Mutations of a minibinder against an actinomycete response regulator

The surface that the binder covers on its target, a response regulator transcription factor from Actinomycetes, consists of a beta strand, the helices on either side of it and the adjoining loops. The binder is a 94-residue minibinder. All structures and binding effects described here are predicted by computation, and none is measured in the laboratory.

Target sequence, possibly a single domain of the protein: MLLTVRSEEDLDRLAALCCLRPRPLVVALPSADDASLGVRAMRAGARSVVAREASVSALQRTVSATLAGEAVMPADVADLLVAGRAPRGSAPSAEQILWLRRLSDGWTMTRLALETGYSERAMYRLLRAFYQNIGVSTRLEAIMLAHDKGWFES

Starting binder sequence: SKSLVEWFAEDVIKTYGMEELPVEALESFPPEVRKSFEMIREHMGEGAEVSLAKAGDLYLLVIIKKEGDQTWDLLALFNAKTGKMIIIGEQRPN

Computed backbone of the complex, before any changes:
Amino acid sequence: MLLTVRSEEDLDRLAALCCLRPRPLVVALPSADDASLGVRAMRAGARSVVAREASVSALQRTVSATLAGEAVMPADVADLLVAGRAPRGSAPSAEQILWLRRLSDGWTMTRLALETGYSERAMYRLLRAFYQNIGVSTRLEAIMLAHDKGWFES
Amino acid sequence: SKSLVEWFAEDVIKTYGMEELPVEALESFPPEVRKSFEMIREHMGEGAEVSLAKAGDLYLLVIIKKEGDQTWDLLALFNAKTGKMIIIGEQRPN
Repeated sequence: MLLTVRSEEDLDRLAALCCLRPRPLVVALPSADDASLGVRAMRAGARSVVAREASVSALQRTVSATLAGEAVMPADVADLLVAGRAPRGSAPSAEQILWLRRLSDGWTMTRLALETGYSERAMYRLLRAFYQNIGVSTRLEAIMLAHDKGWFES
Repeated sequence: SKSLVEWFAEDVIKTYGMEELPVEALESFPPEVRKSFEMIREHMGEGAEVSLAKAGDLYLLVIIKKEGDQTWDLLALFNAKTGKMIIIGEQRPN
């Protein structure tokens, strides 16, 4: 049986559960047939993933490990997560892409800091952290990466 | 046939000797448990089968909701002594 692509609503429901306070530990049970569902569940905020075809004892072990502070997932889910992460860190926010666009347009650091409401010192710090998160070291590298990734195309 | 969530719920009930309760018993649960379980029910929406159980400080919620050709199974286990909750969710074909 082919699993439906209707997982978008289920991923939204999962993400909503992860926003509860106090935040619950969430274990998702995607089909073993599609490791991409496991990846999407993890990205939606699940702590652990176990195939729904798993035995009750496998679920019990996963629950126990999750309560102990571990994240448990099938190896194929982990492999896809690793393969999908280049560069390291989270995807840039719309605000961070706008910073790069302005710098690429020739804005000075003074102008960018004024427009964003940050001090120049804070703006340099935020940009350095941003460069680390996308795996580059310089402004030029970040701008080149943004063009290569199509981040300036909306 | 039973889902993995349904089998796990039965196993937890048996292992801890949990008393199965009607949905109306939720009003008698400790406030923090009741609030968390009510928020989960709200996110799952109307038309769901709701089952409750308890043993000592452990509180169990099971929700089964059919939506078209799919079924959503959810289990929440709340330990009122520690204040911790785990949620297990599964989507499966009918």

Binder strand 5 pairs with the target backbone at L25, V27 and L29. Binder helix 1 lies against the target helix bearing V56, L59, Q60 and V63, while binder helix 3 and strands 3 and 4 face target D10, R13, A16, L17 and L20. Each step mutates the reference, meaning the best design so far, and is compared with it. The starting binder is the first reference.

Step 1 is F8Q+Q70T. Binder F8, in helix 1, rests against target L59, Q60 and V63, and binder Q70, in strand 4, only grazes target T4. With these mutations, recognition of the target is predicted to deteriorate, and the reference stands. The variant cannot be placed on the target with confidence. Replacing an aromatic ring with a polar amide on a hydrophobic patch is the likelier cause, although the mutations are not tested separately.

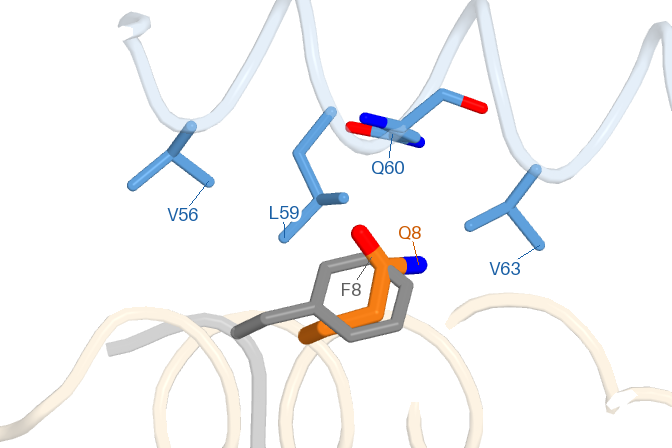
Binder F8Q beside target V56, L59, Q60 and V63, with the old side chain in gray, the new one in orange and target residues in blue. Dashes in these pictures mark polar contacts in a single prediction; the text counts only contacts that most of the models share.

Step 2, Q70E, changes only the glutamine that brushes target T4. The predicted binding outlook is neutral, and the mutation is not kept. The glutamate forms a salt bridge with target R6, while binder H43 loses its contact with target A16. The two changes may offset each other, or a salt bridge at the rim may simply be worth little.

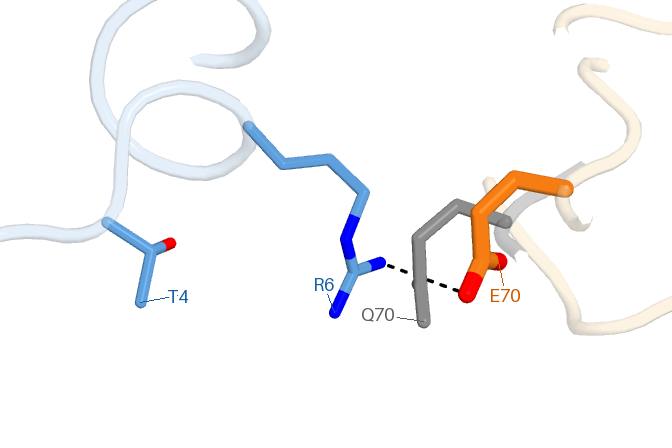
Binder Q70E with target T4 and R6.

Step 3 is D11P, in helix 1, where the aspartate forms a hydrogen bond with target Q60. Modelled target engagement is reduced relative to the reference, so D11 stays. No reliable binding mode emerges. Proline cannot make the side-chain hydrogen bond and lacks the backbone NH that a helix uses, so it probably also disturbs helix 1.

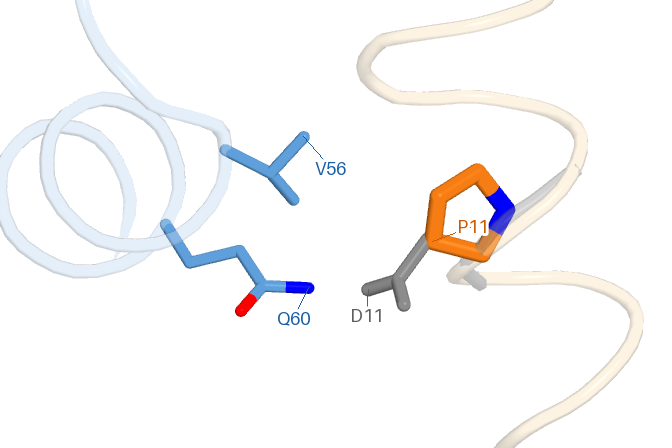
Binder D11P with target V56 and Q60.

Step 4, I86W+E90Q, alters strand 5. Binder I86 sits among target L25, V27, V63, T66 and L67, and binder E90 lies against target L29 and R52. The pair is predicted to impair binding and is dropped. The position of the variant on the target is uncertain. Tryptophan may be too bulky for the space that isoleucine fills, though removing a negative charge near target R52 could also contribute.

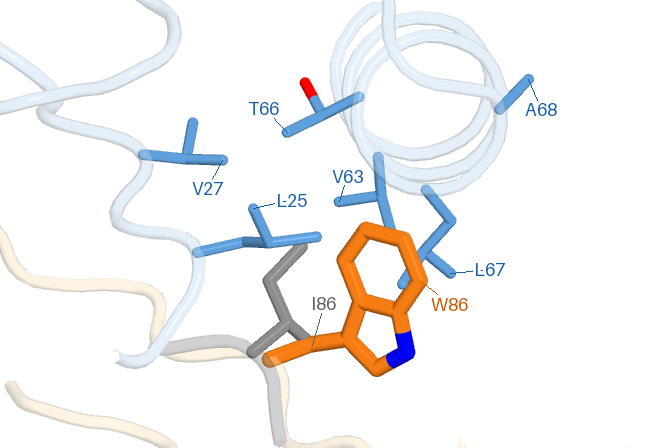
Binder I86W, overlaid on the reference pose, with target L25, V27, V63, T66 and L67.

Step 5 is Q91V, near the end of strand 5. The glutamine touches and hydrogen-bonds to target D10, and has a backbone hydrogen bond with target R52. With valine here, predicted recognition improves greatly, and the variant becomes the reference. Binder V91 contacts target M1 and D10, with neither hydrogen bond seen in this model, and binder E67 gains packing and a salt bridge with target R6. Valine favors strand geometry and offers a compact nonpolar surface, which may settle this end of the interface.

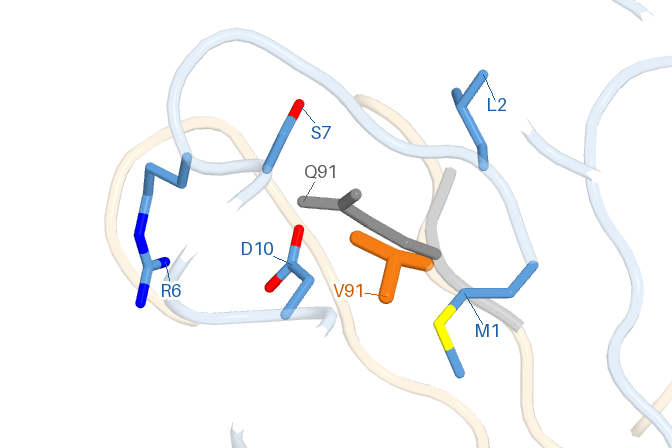
Binder Q91V with target M1, L2, R6, S7 and D10.

Step 6 is L74E, in strand 4, where the leucine meets target L17. The computed binding outlook is strongly negative, and L74 is retained. The model yields no dependable complex. A carboxylate next to a hydrophobic target residue probably pays heavily for shedding its water, and it also gives up the packing of leucine against leucine.

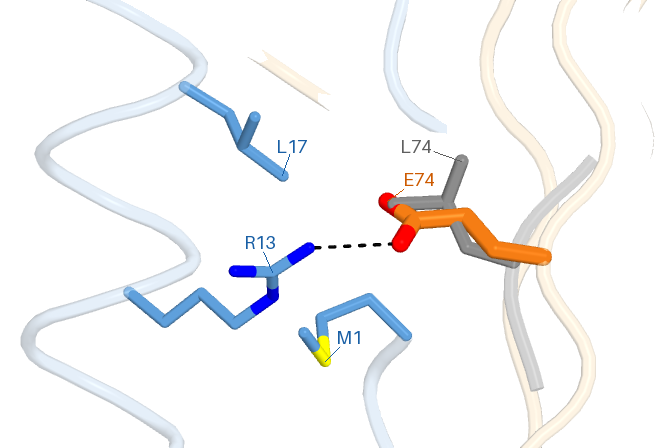
Binder L74E with target M1, R13 and L17.

Step 7 is E67Q+G89V. Binder E67, in strand 3, forms salt bridges with target R6 and R13, and also has packing and a backbone hydrogen bond with R6. Binder G89, in strand 5, pairs with the backbone of target V27 and L29. Predicted engagement falls far below that of the reference, which is unchanged. With no trustworthy pose to inspect, either mutation could be responsible: glutamine removes the charge that attracts the arginines, and valine may crowd the paired strands.

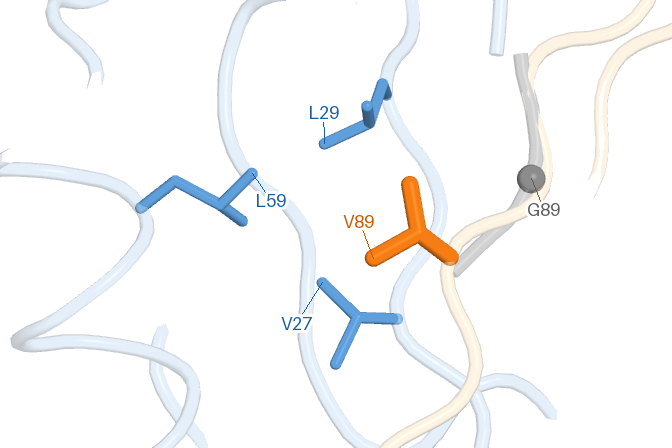
Binder G89V from E67Q+G89V, overlaid on the reference pose, with target V27, L29 and L59.

Step 8, G89V+R92Q, combines the same change at the strand-pairing glycine with one at binder R92, which lightly touches target L2 and R52. This pair is predicted to impair binding severely and is not carried forward. Again the binder cannot be placed reliably. G89V is common to steps 7 and 8, which suggests that a branched side chain does not fit here, though it is not tested alone.

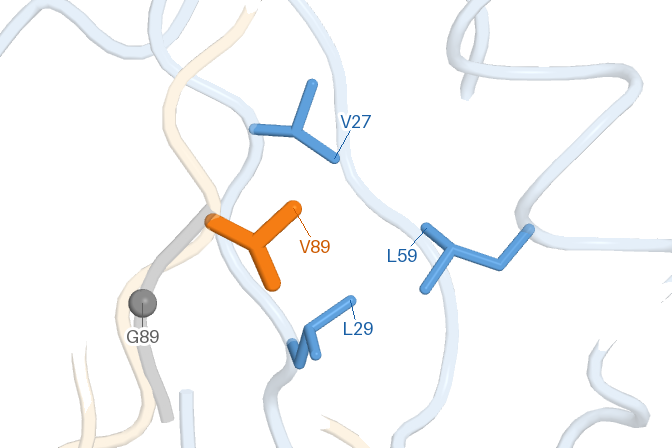
Binder G89V from G89V+R92Q, overlaid on the reference pose, with target V27, L29 and L59.

Step 9 is I87W, in strand 5. The isoleucine contacts target P24 and pairs with the backbone of target L25 and V27. Should tryptophan replace it, recognition is expected to deteriorate sharply, so I87 stays. Binder W87 keeps those interactions and reaches target L17, but the binder shifts on the target. Binder H43 comes to lie against target R13 as binder M44 leaves it, and binder E67 no longer packs against target R6. The large ring seems to gain its contact at the expense of the surrounding fit.

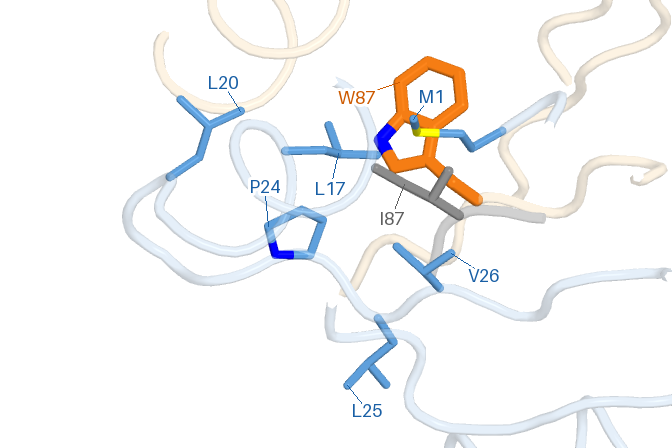
Binder I87W with target L17, L20, P24, L25 and V26.

Step 10, K84Q+I88L, also concerns strand 5. Binder K84 makes only marginal contact with target L67, and binder I88 lies against target L29, L59 and V63. Modelled engagement improves, and both mutations enter the reference. Binder Q84 now rests on target L25, while binder L88 keeps the partners of the isoleucine and adds target V27. Leucine, which branches farther from the backbone, may fit this hydrophobic patch better, and neutral glutamine may suit its edge better than lysine. The gain cannot be assigned to either alone.

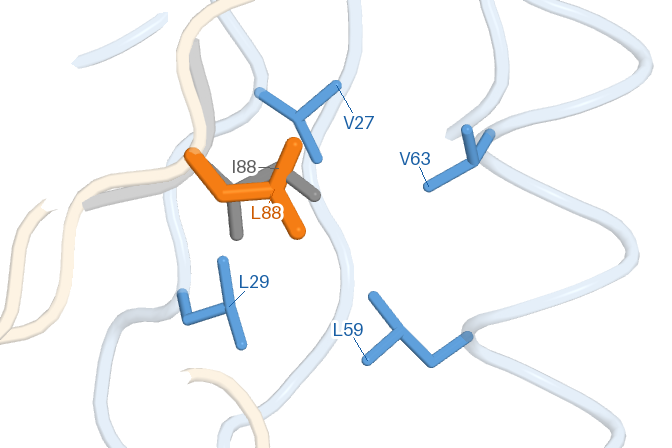
Binder I88L with target V27, L29, L59 and V63.

Step 11 is W72I, in strand 4. The tryptophan lies against target D10 and R13 and hydrogen-bonds to D10. The predicted binding outlook is about unchanged, and the reference keeps W72. Isoleucine scarcely reaches either target residue, and binder L74 loses its contact with target L17. That these losses cost so little suggests that the tryptophan contributes less than its contacts imply.

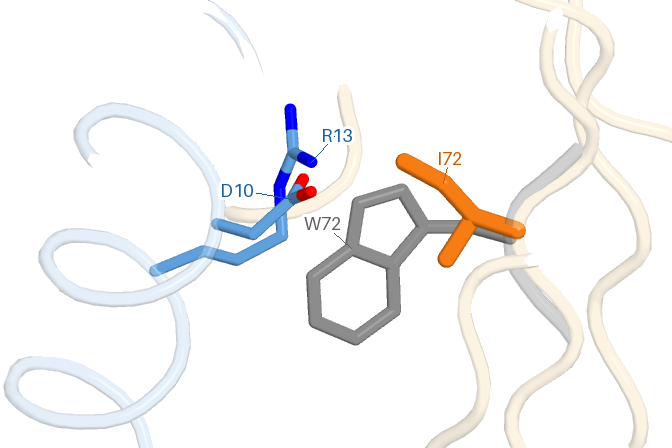
Binder W72I with target D10 and R13.

Step 12 is I40V+E67A. Binder I40, in helix 3, contacts target L17 and L20, and binder E67 bridges to target R6 and R13 while lying near the like-charged target D10. The pair is predicted to weaken binding greatly and is discarded. Valine hardly reaches the leucines, alanine makes no lasting target contact, and binder H43 and M44 lose their interactions with target R13. Both thinner hydrophobic packing and the missing salt bridges are plausible causes, and this step does not separate them.

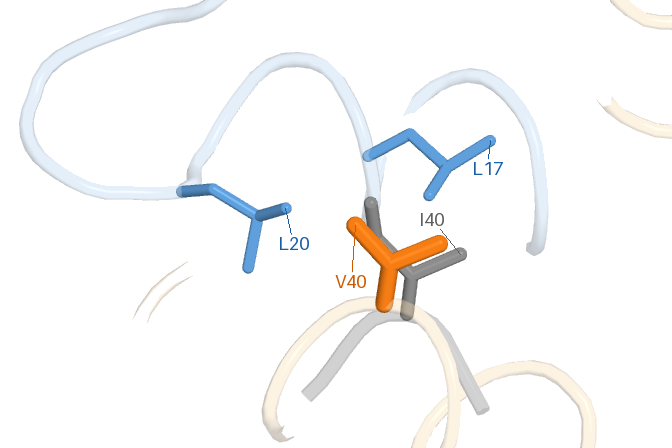
Binder I40V with target L17 and L20.

Step 13 is F8E+H43R. Binder F8 covers target L59 and V63, and binder H43, in helix 3, touches target A16 and has a backbone hydrogen bond with target R13. With both mutations made, predicted recognition deteriorates greatly, and the reference stands. No well-defined complex results. As in step 1, a polar residue replaces the ring on a hydrophobic patch, which is probably costly. Arginine at position 43 may also be repelled by target R13.

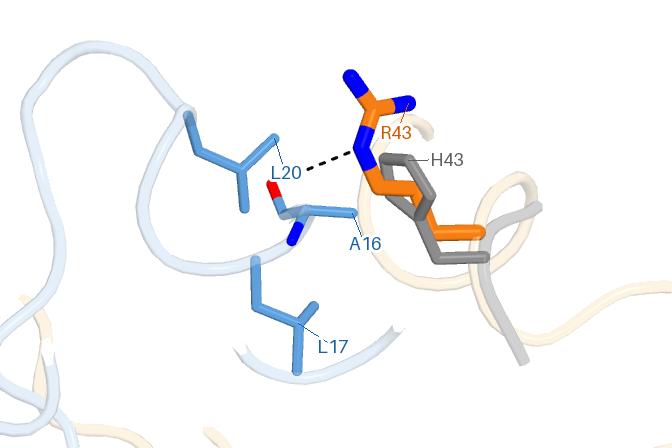
Binder H43R with target A16, L17 and L20.

Step 14, H43I, changes only that histidine beside target R13 and A16. The computed binding outlook is positive, and the variant becomes the reference. Binder I43 retains the backbone hydrogen bond with target R13 and the contact with A16, and extends to target L17 and L20. An aliphatic side chain probably matches this patch of alanine and leucines better than a polar imidazole does.

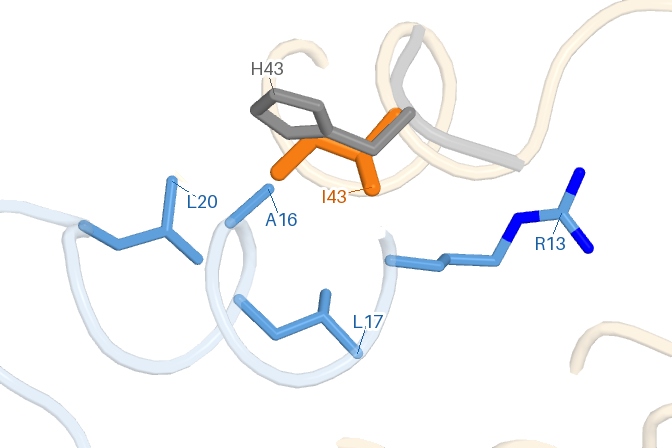
Binder H43I with target R13, A16, L17 and L20.

Step 15 is I86L+G89S. Binder I86 contacts target L25, V27, T66 and L67, and binder G89 pairs with target V27 and L29. Modelled engagement is comparable to that of the reference, and neither mutation is adopted. Serine preserves the backbone pairing, while leucine touches only target L25 and L67. Nearby, binder I87 gains target V26 and binder L88 loses target L59. Set against steps 4, 7 and 8, this suggests that these positions accept modest changes more readily than tryptophan at 86 or valine at 89.

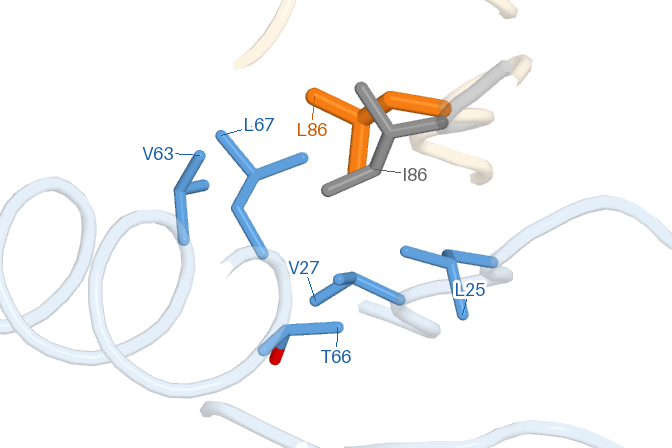
Binder I86L with target L25, V27, V63, T66 and L67.

Step 16, W72V, returns to the tryptophan that covers target D10 and R13 and hydrogen-bonds to D10. The mutation is predicted to leave binding about where it is, and the reference is retained. Valine only skims target R6 and R13, while binder I87 gains a contact with target L17. Together with step 11, the result suggests that the large ring and its hydrogen bond are dispensable.

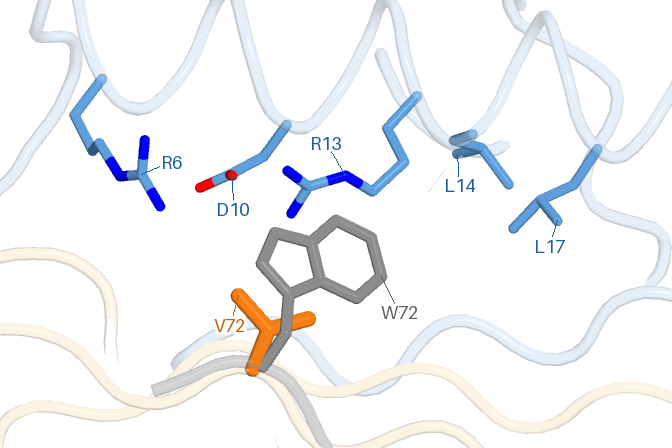
Binder W72V with target R6, D10, R13, L14 and L17.

The best design overall is the reference from step 14, which carries H43I+K84Q+I88L+V91 in place of Q91. Its predicted binding is far better than that of the starting binder, and its interface is modelled with confidence.

Final binder sequence: SKSLVEWFAEDVIKTYGMEELPVEALESFPPEVRKSFEMIREIMGEGAEVSLAKAGDLYLLVIIKKEGDQTWDLLALFNAKTGQMIILGEVRPN

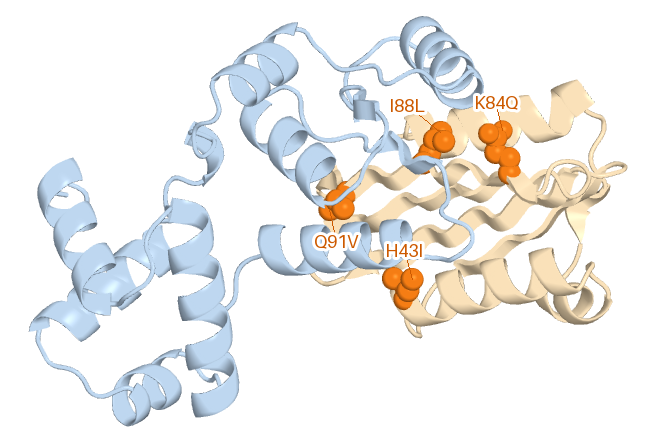
The whole final complex, with the target in pale blue, the binder in pale orange and the side chains that differ from the start as orange spheres.

The predictions favor a binder whose strand pairs, through positions 85, 87 and 89, with the backbone of target L25, V27 and L29, and whose side chains along that strand are of moderate size and mostly nonpolar. They favor isoleucine or leucine at 86, isoleucine at 87, a small residue such as glycine or serine at 89, and valine at 91, which gives the largest predicted gain. Glutamine at 84 and leucine at 88 are favored as a pair.

On the flanks, the predictions favor hydrophobic cover, with binder F8 over target L59 and V63, and binder I40, I43 and L74 over the patch formed by target A16, L17 and L20. An acidic residue at binder position 67, near target R6 and R13, appears worth keeping, although its removal, like the changes at 8 and 40, is tested only alongside other mutations. Binder position 70 tolerates glutamate, and position 72 tolerates smaller aliphatic residues. The predictions argue against polar or charged side chains on the hydrophobic patches, proline at 11 in helix 1, tryptophan at 87 and, probably, tryptophan at 86 and valine at 89.